Student: The site on this DUF2958 domain-containing protein from Bacillota mixes acidic side chains, which are costly to take out of water, with aromatic and aliphatic ones, which favor burial. How does a nanobody satisfy both?

The target is: MVKLMTKRIEQSLLQHPLSSQNGKGFNAEIAVMFYNSEGPGTWILTEGEKQENGDWLLFGYCCIWEWEWGYVMLSELEELEFSIKEFKDAAGRKVKEYV

The starting nanobody is: QVQLQESGGGLVQAGGSLRLSCTTSGRTSDVRSLSWFRQAPGEEREFVGAIFVRRGSAYYADSVKGRFTISRDNAKNTFYLQMNSLKTEDTAVYYCAASTRLYSSVNASGYKYWGQGTQVTVSS

Structure prediction before any mutation:
Amino acid sequence: MVKLMTKRIEQSLLQHPLSSQNGKGFNAEIAVMFYNSEGPGTWILTEGEKQENGDWLLFGYCCIWEWEWGYVMLSELEELEFSIKEFKDAAGRKVKEYV
Amino acid sequence: QVQLQESGGGLVQAGGSLRLSCTTSGRTSDVRSLSWFRQAPGEEREFVGAIFVRRGSAYYADSVKGRFTISRDNAKNTFYLQMNSLKTEDTAVYYCAASTRLYSSVNASGYKYWGQGTQVTVSS
């Protein structure tokens, strides 16, 4: 199975638990950014929480056809196997830099 | 392609509990998340909470966290919103909405599939 989680990504998400950037909107710091290399999909994720089963519940500014704030499960992205990639060098930047 | 029907609304005293149901039909295999919204008179639809259908993880708006729980009955394609410790501020029409996208929007504008709504009235 394709695994998207790395030690770097985990460290970044641990610095930004769910609800930790409430009210910042587009000024929120990016923890990790994923995109679909074979179709539509971009996930600019600013917060996350590790679940008891080892999965991750992530929050950010997401786009399949329209940009929306929302939640995604890491395992749902991993189901697309090799199509989902990390956009490198996004961590620490702000959402507004990419919208 | 996905039809939703809410039920279980009614009148309840503050501090009480109520359980809403959302029955899904049609192309339900495409549904990735099921969300609950509510709308008080003169207001926009407000996000209440959602569940990721296949993973079973749920998340909630701060205003209801700890009081409301979303769950699923896979055998019946039915989702529940258990509402405990109800307050008069919870009075609203409650809607379920479904998403087929790889994220669950916190905004009502992100959903195409809606039920007709069920009224919940919390009296003091």
């Amino acid at each position: 199975m394709v695994k998207l989680m790395t030690k770097r990504i985990e460290q970044s998400l641990l610095q930004h638990p769910l609800s930790s950037q409430n009210g910042k909107g587009f000024n929120a710091e990016i923890a990790v950014m994923f995109y679909n290399s074979e179709g539509p999909g971009t996930w600019i994720l600013t917060e996350g929480e590790k679940q008891e089963n080892g999965d991750w519940l992530l929050f950010g500014y997401c786009c399949i056809w329209e940009w929306e704030w929302g939640y995604v499960m890491l395992s749902e992205l991993e189901e697309l196997e090799f199509s989902i990639k990390e956009f490198k060098d996004a961590a620490g930047r702000k959402v507004k830099e990419y919208v | 392609q996905v039809q939703l029907q809410e039920s279980g609304g009614g009148l309840v005293q503050a501090g009480g509990s109520l359980r809403l149901s959302c029955t899904t039909s049609g192309r339900t295999s495409d549904v990735r998340s099921l969300s609950w919204f509510r709308q008080a008179p003169g207001e926009e639809r407000e996000f209440v909470g959602a569940i990721f259908v296949r993973r079973g993880s749920a998340y909630y708006a701060d205003s209801v966290k700890g009081r409301f729980t979303i769950s699923r009955d896979n055998a019946k394609n039915t989702f529940y919103l258990q509402m405990n410790s109800l307050k008069t501020e919870d009075t609203a029409v409650y809607y379920c909405a479904a998403s087929t996208r790889l994220y669950s929007s916190v905004n009502a504008s992100g959903y195409k599939y809606w039920g007709q709504g069920t009224q919940v009235t919390v009296s003091s």

Tutor: The edits test that. All structures and binding outcomes here are computed predictions, not measurements. Each round edits the template, meaning the best design so far. Numbering runs sequentially along each chain rather than following an antibody scheme.

Student: I'll start with a claim: G110K, in CDR3, makes a better binder than the template. Agree or disagree?

Tutor: Disagree; it is predicted to bind worse. The binder's Gly110 only grazes target Glu68, whereas lysine forms salt bridges with Glu66 and Glu68. But binder Arg55 and Ser105 lose hydrogen bonds, and binder Tyr103 leaves target Cys63, which may outweigh the gain. The template stays.

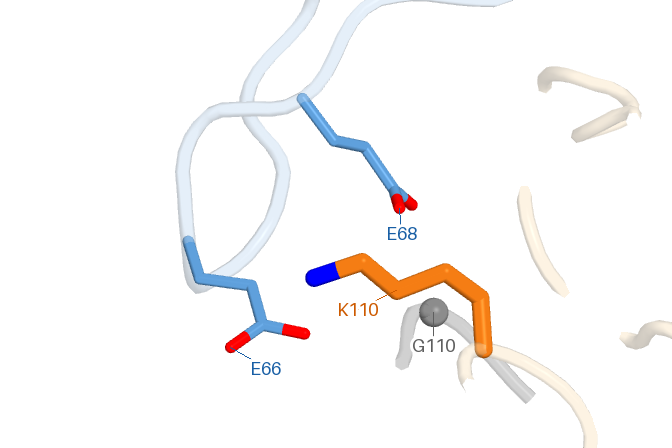
G110K beside target Glu66 and Glu68, with the old side chain gray, the new one orange and target residues blue. The close-ups each come from a single predicted structure, whose polar contacts are dashed; the text follows the consensus of the predictions, so the two can differ.

Student: Describe how Y103I with S104A binds compared with the template.

Tutor: More tightly, by prediction, so this becomes the template. In CDR3, Ile103 gives up tyrosine's hydrogen bonds to target Glu66 and Glu68 and its contact with Cys63, keeps Cys62, Ile64 and Glu68 as packing partners, and adds Gly70. Ala104 retains serine's backbone hydrogen bond to target Tyr71. Compact nonpolar side chains may seat the loop better, though neither edit can be credited alone.

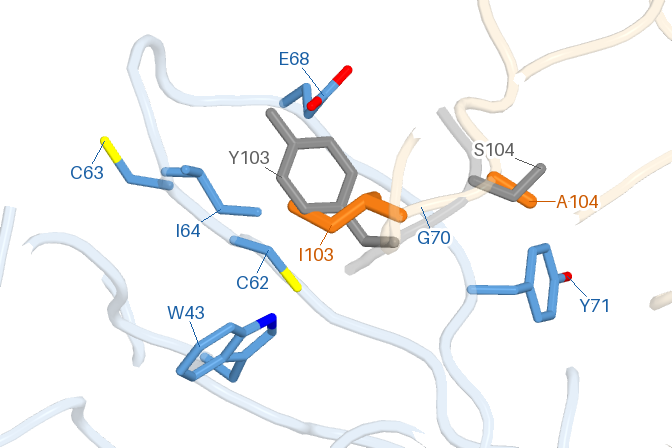
Y103I and S104A with target Trp43, Cys62, Cys63, Ile64, Glu68, Gly70 and Tyr71.

Student: Is R32K, in CDR1, an upgrade or a downgrade?

Tutor: A predicted downgrade, so it is dropped. Arginine and lysine both form a salt bridge with the target's helical Glu76, so the contacts don't explain the difference.

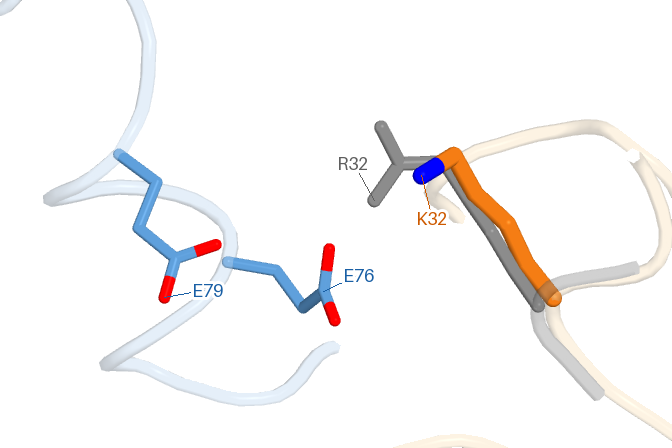
R32K near target Glu76 and Glu79.

Student: Suppose I claim that R32K with L102F beats the template.

Tutor: I disagree; the pair is modelled to bind worse. Lys32 now has no steady contact, losing arginine's bridge to target Glu76. Phe102 keeps leucine's contacts with target Trp43, Ile64, Val72 and Glu76 and adds Leu77 and Leu80. Since R32K is unfavorable alone, we cannot blame the phenylalanine.

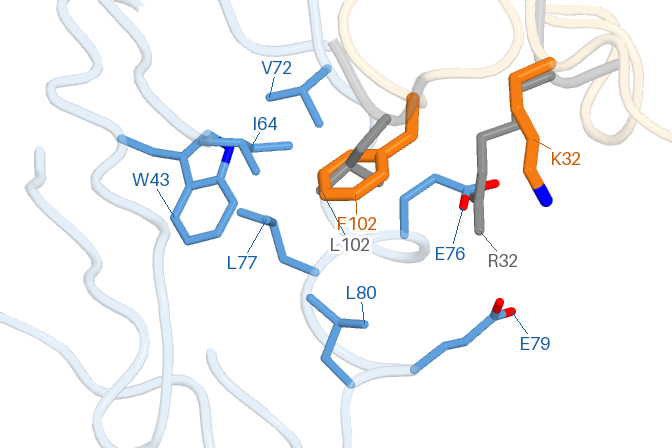
R32K and L102F with target Trp43, Ile64, Val72, Glu76, Leu77, Glu79 and Leu80.

Student: How does S105I compare with the template?

Tutor: Its predicted binding is far weaker. Ser105 in CDR3 lightly brushes target Glu68, Trp69 and Gly70, and with isoleucine the nanobody has no reliable placement. I infer there is little room here: light contact need not mean free space.

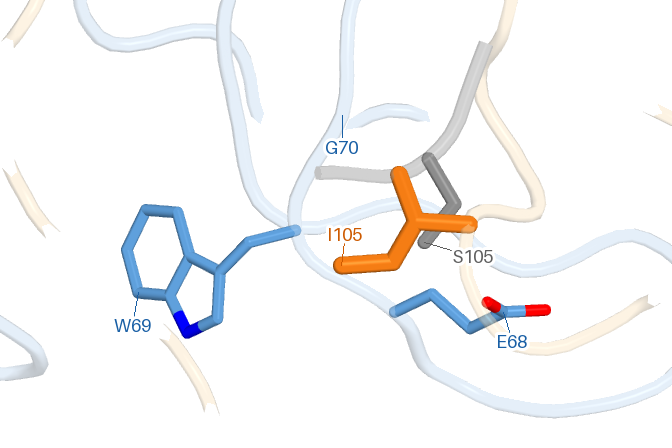
S105I beside target Glu68, Trp69 and Gly70.

Student: Upgrade or downgrade for R54K, in CDR2?

Tutor: Neither; a predicted sideways move, and Arg54 stays. Either side chain pairs with target Glu79, suggesting that either positive group serves at this position.

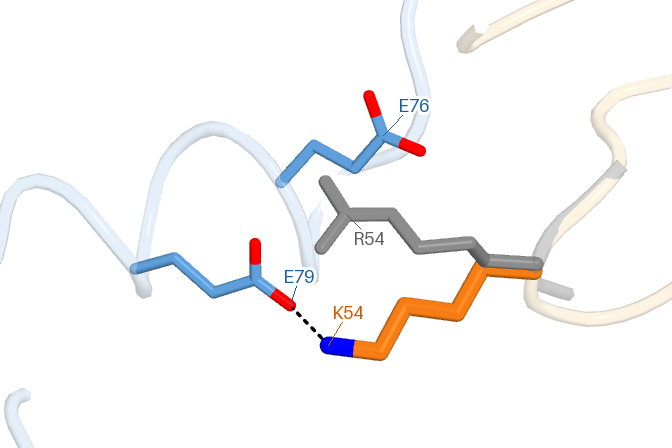
R54K near target Glu76 and Glu79.

Student: This round's claim is that I103F binds better. Agree?

Tutor: No, it is predicted to bind far worse. The ring keeps target Cys62, Glu68 and Gly70 but trades Ile64 for Trp69, and the binder's neighboring Leu102 also loses target Ile64. A branched aliphatic side chain may fit this spot better than a flat ring.

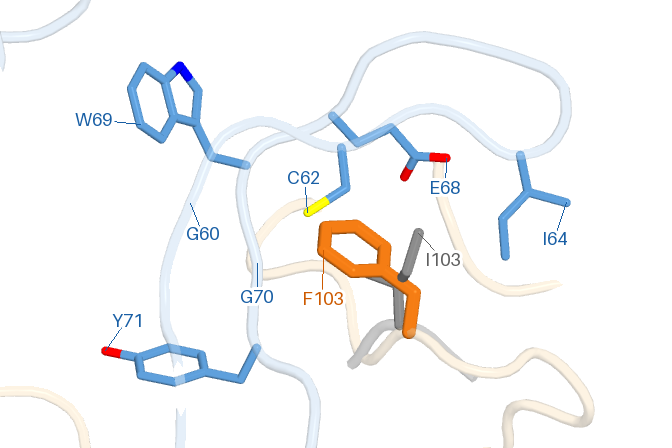
I103F with target Gly60, Cys62, Ile64, Glu68, Trp69, Gly70 and Tyr71.

Student: Describe the binding of S57V with L102I.

Tutor: It is computed to be tighter, and both edits enter the template. In CDR2, Ser57 hydrogen-bonds to target Gln51 and touches Met73; valine instead lies against both and against the target's Leu57. Ile102 keeps target Trp43, Ile64 and Val72 while leaving Glu76. Better nonpolar matching is plausible, but the edits' shares are unknown.

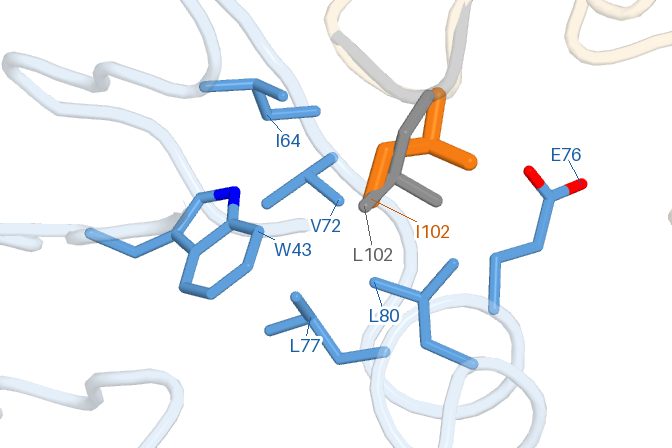
L102I among target Trp43, Ile64, Val72, Glu76, Leu77 and Leu80.

Student: Is R55S a step up or down?

Tutor: Neither, in the prediction, so the template holds. Arg55 in CDR2 rests on target Met73, hydrogen-bonds to Ser75 and pairs with Glu79, while serine merely skims Met73. Binder Arg54 picks up a bridge to target Glu79, which may compensate.

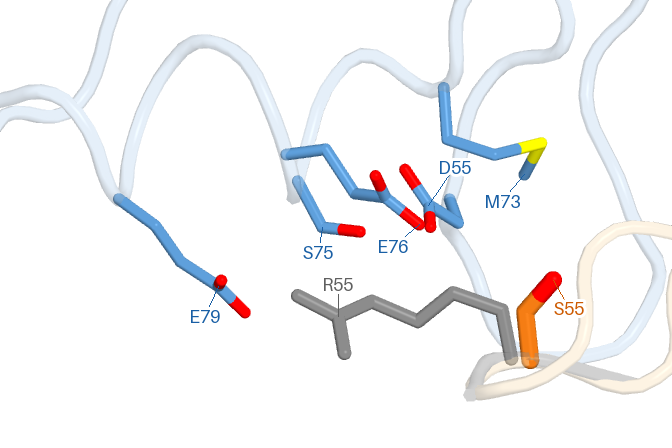
R55S with target Asp55, Met73, Ser75, Glu76 and Glu79.

Student: Claim: V31I with R55S is better than the template. Agree or disagree?

Tutor: Disagree; predicted binding is about equal. Neither valine nor isoleucine at CDR1 position 31 steadily touches the target. Ser55 again sheds arginine's polar contacts as binder Arg54 takes up target Glu79.

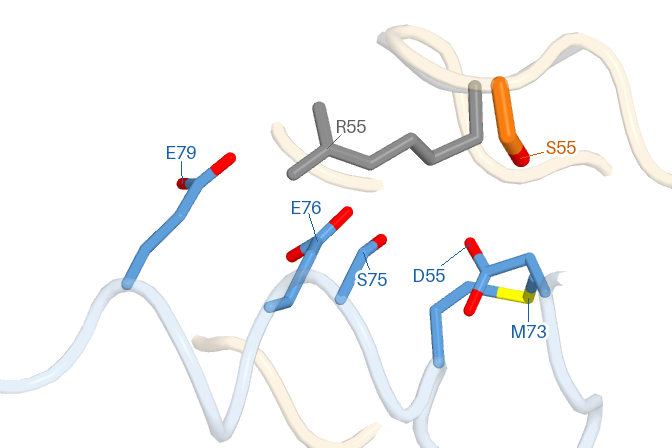
R55S beside target Asp55, Met73, Ser75, Glu76 and Glu79.

Student: How does R55T with V57L bind by comparison?

Tutor: Far more weakly, as modelled. Thr55 loses arginine's polar bonds and only grazes target Asp55 and Met73. The binder's Leu57 meets the same target residues as valine: Gln51, Leu57 and Met73. Since serine is tolerated at binder position 55, leucine's bulk is a suspect, but threonine could also be responsible.

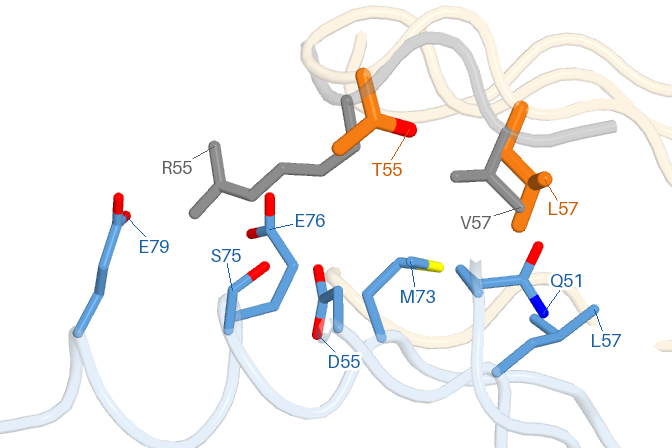
R55T and V57L with target Gln51, Asp55, Leu57, Met73, Ser75, Glu76 and Glu79.

Student: Is V57H with I102Y an upgrade or a downgrade?

Tutor: A large predicted downgrade. Binder Val57 and Ile102 cover largely nonpolar patches around target Met73 and Trp43, respectively, and the variant yields no trustworthy bound arrangement. Larger, more polar rings may fit poorly at either position or both.

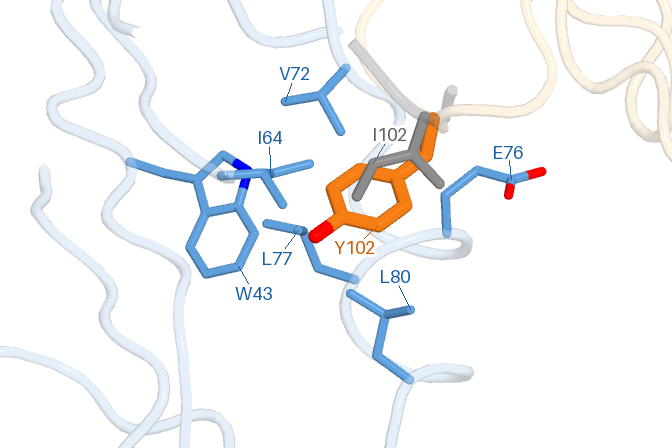
I102Y among target Trp43, Ile64, Val72, Glu76, Leu77 and Leu80.

Student: Would you agree that I103K with S105L binds better?

Tutor: No; it is expected to bind far worse, and its placement is uncertain. Lysine brings a charge where isoleucine meets target Cys62 and Ile64, while leucine enlarges the serine beside target Trp69. Given the S105I result, crowding alone might suffice.

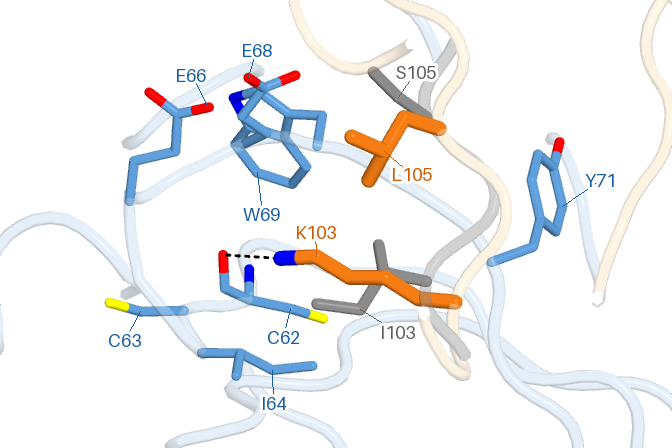
I103K and S105L with target Cys62, Cys63, Ile64, Glu66, Glu68, Trp69 and Tyr71.

Student: Describe how F52Y with Y59R, both in CDR2, compares.

Tutor: Predicted binding is much weaker. Tyr52 keeps phenylalanine's contacts with target Leu57, Tyr71, Val72 and Met73, adding Glu76 and hydrogen bonds to the backbone of Tyr71 and Val72. Arg59 keeps tyrosine's packing against target Leu57 and Tyr71 and reaches Leu18 and Ser19. These gains don't explain the loss; perhaps burying polar groups costs more than the new bonds repay.

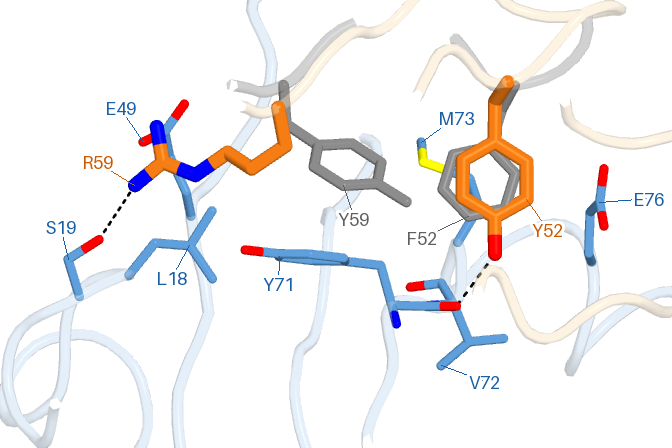
F52Y and Y59R with target Leu18, Ser19, Glu49, Tyr71, Val72, Met73 and Glu76.

Student: And F52W with I102H, upgrade or downgrade?

Tutor: A steep downgrade in the prediction. Trp52 loses target Leu57 and Tyr71, keeping Val72 and Met73 and adding Glu76. His102 leaves target Trp43, Ile64 and Val72 for Glu76 and Leu80. Both surrender hydrophobic contacts, so either may contribute.

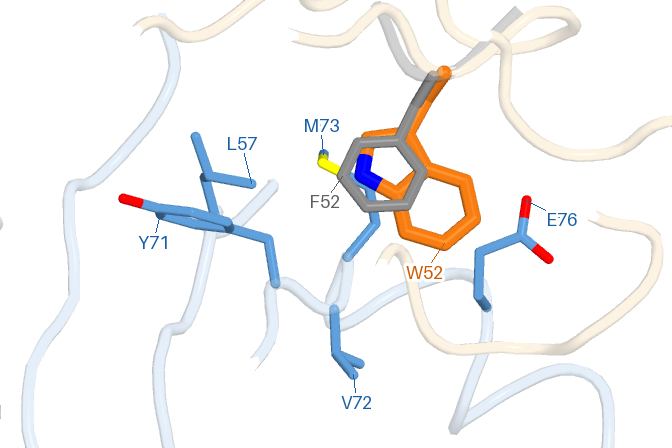
F52W beside target Leu57, Tyr71, Val72, Met73 and Glu76.

Student: Claim: G110K improves on the present template. Agree or disagree?

Tutor: Agree, it is predicted to bind better and is carried forward. Where glycine hardly reaches target Glu68, lysine lies along Glu66 and Glu68 and forms a salt bridge with Glu66. Unlike in the first round, nothing is lost elsewhere, so the intervening edits may let the loop accommodate it.

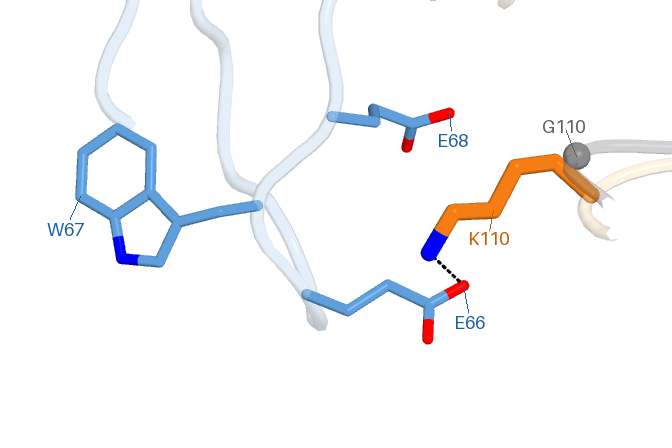
G110K with target Glu66, Trp67 and Glu68.

Student: How does R55S with V106I bind against that template?

Tutor: About the same, by prediction, so neither is kept. In CDR3, Ile106 preserves valine's backbone bond to target Trp69 and packing with Trp69 and Tyr71, adding Phe59. Ser55 loses arginine's bonds to target Asp55, Ser75 and Glu79, while binder Arg54 gains Glu79. The effects may be small or may cancel.

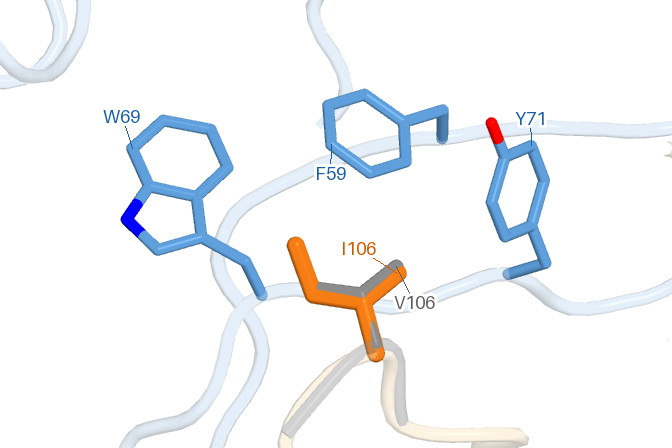
V106I beside target Phe59, Trp69 and Tyr71.

Student: Is F52P with S105T an upgrade or a downgrade?

Tutor: A large computed downgrade, with no dependable bound structure. Proline removes the ring covering target Leu57, Tyr71, Val72 and Met73 and restricts the backbone. Threonine adds a methyl where serine hydrogen-bonds to target Glu68. Either could disrupt the fit.

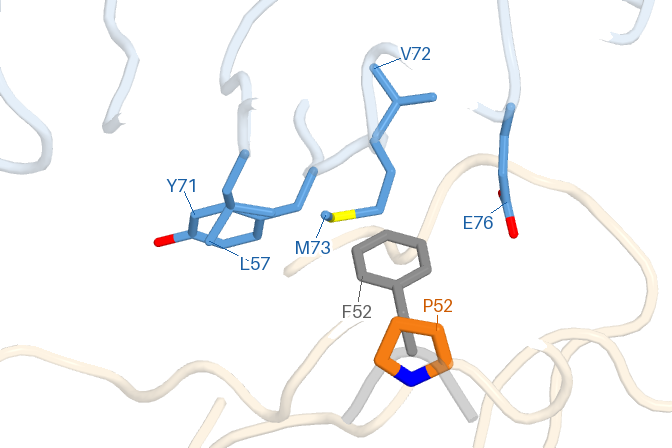
F52P with target Leu57, Tyr71, Val72, Met73 and Glu76.

Student: Which design comes out best overall?

Tutor: The one carrying S57V, L102I, Y103I, S104A and G110K. It is predicted to bind far better than the start, with a confidently modelled interface.

Its sequence is: QVQLQESGGGLVQAGGSLRLSCTTSGRTSDVRSLSWFRQAPGEEREFVGAIFVRRGVAYYADSVKGRFTISRDNAKNTFYLQMNSLKTEDTAVYYCAASTRIIASVNASKYKYWGQGTQVTVSS

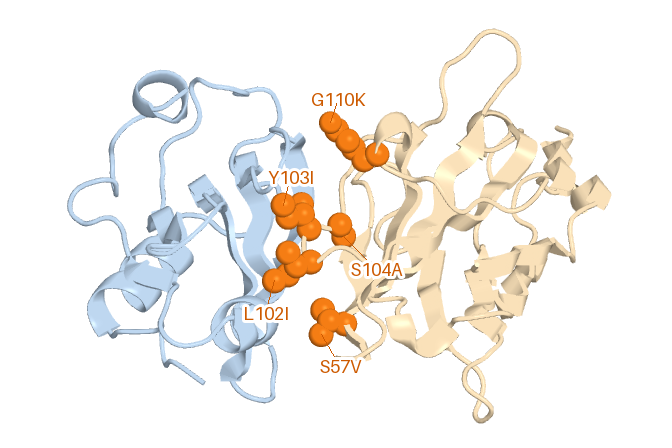
The final complex, with the target pale blue, the binder pale orange and side chains that differ from the start as orange spheres.

Student: So what does this target want from a binder?

Tutor: The predictions favor a closely fitted nonpolar center. Binder Ala104 and Val106 pair their backbones with target Tyr71 and Trp69. Ile103 sits against target Cys62 and Ile64, and Ile102 ends up against target Val72, Glu76, Leu77 and Leu80. From CDR2, Phe52, Val57 and Tyr59 together cover target Leu57, Tyr71 and Met73.

Around that center, they favor positive charges facing the target's acids: Arg32 for Glu76, Arg54 or Arg55 for Glu79, Arg101 for Glu68 and, once the other edits are in place, Lys110 for Glu66.

They argue for keeping binder Ser105 small and avoiding phenylalanine at 103 or lysine at 32. Bulkier or more polar replacements at 52, 57 and 102 also look unfavorable, though that evidence comes only from paired edits.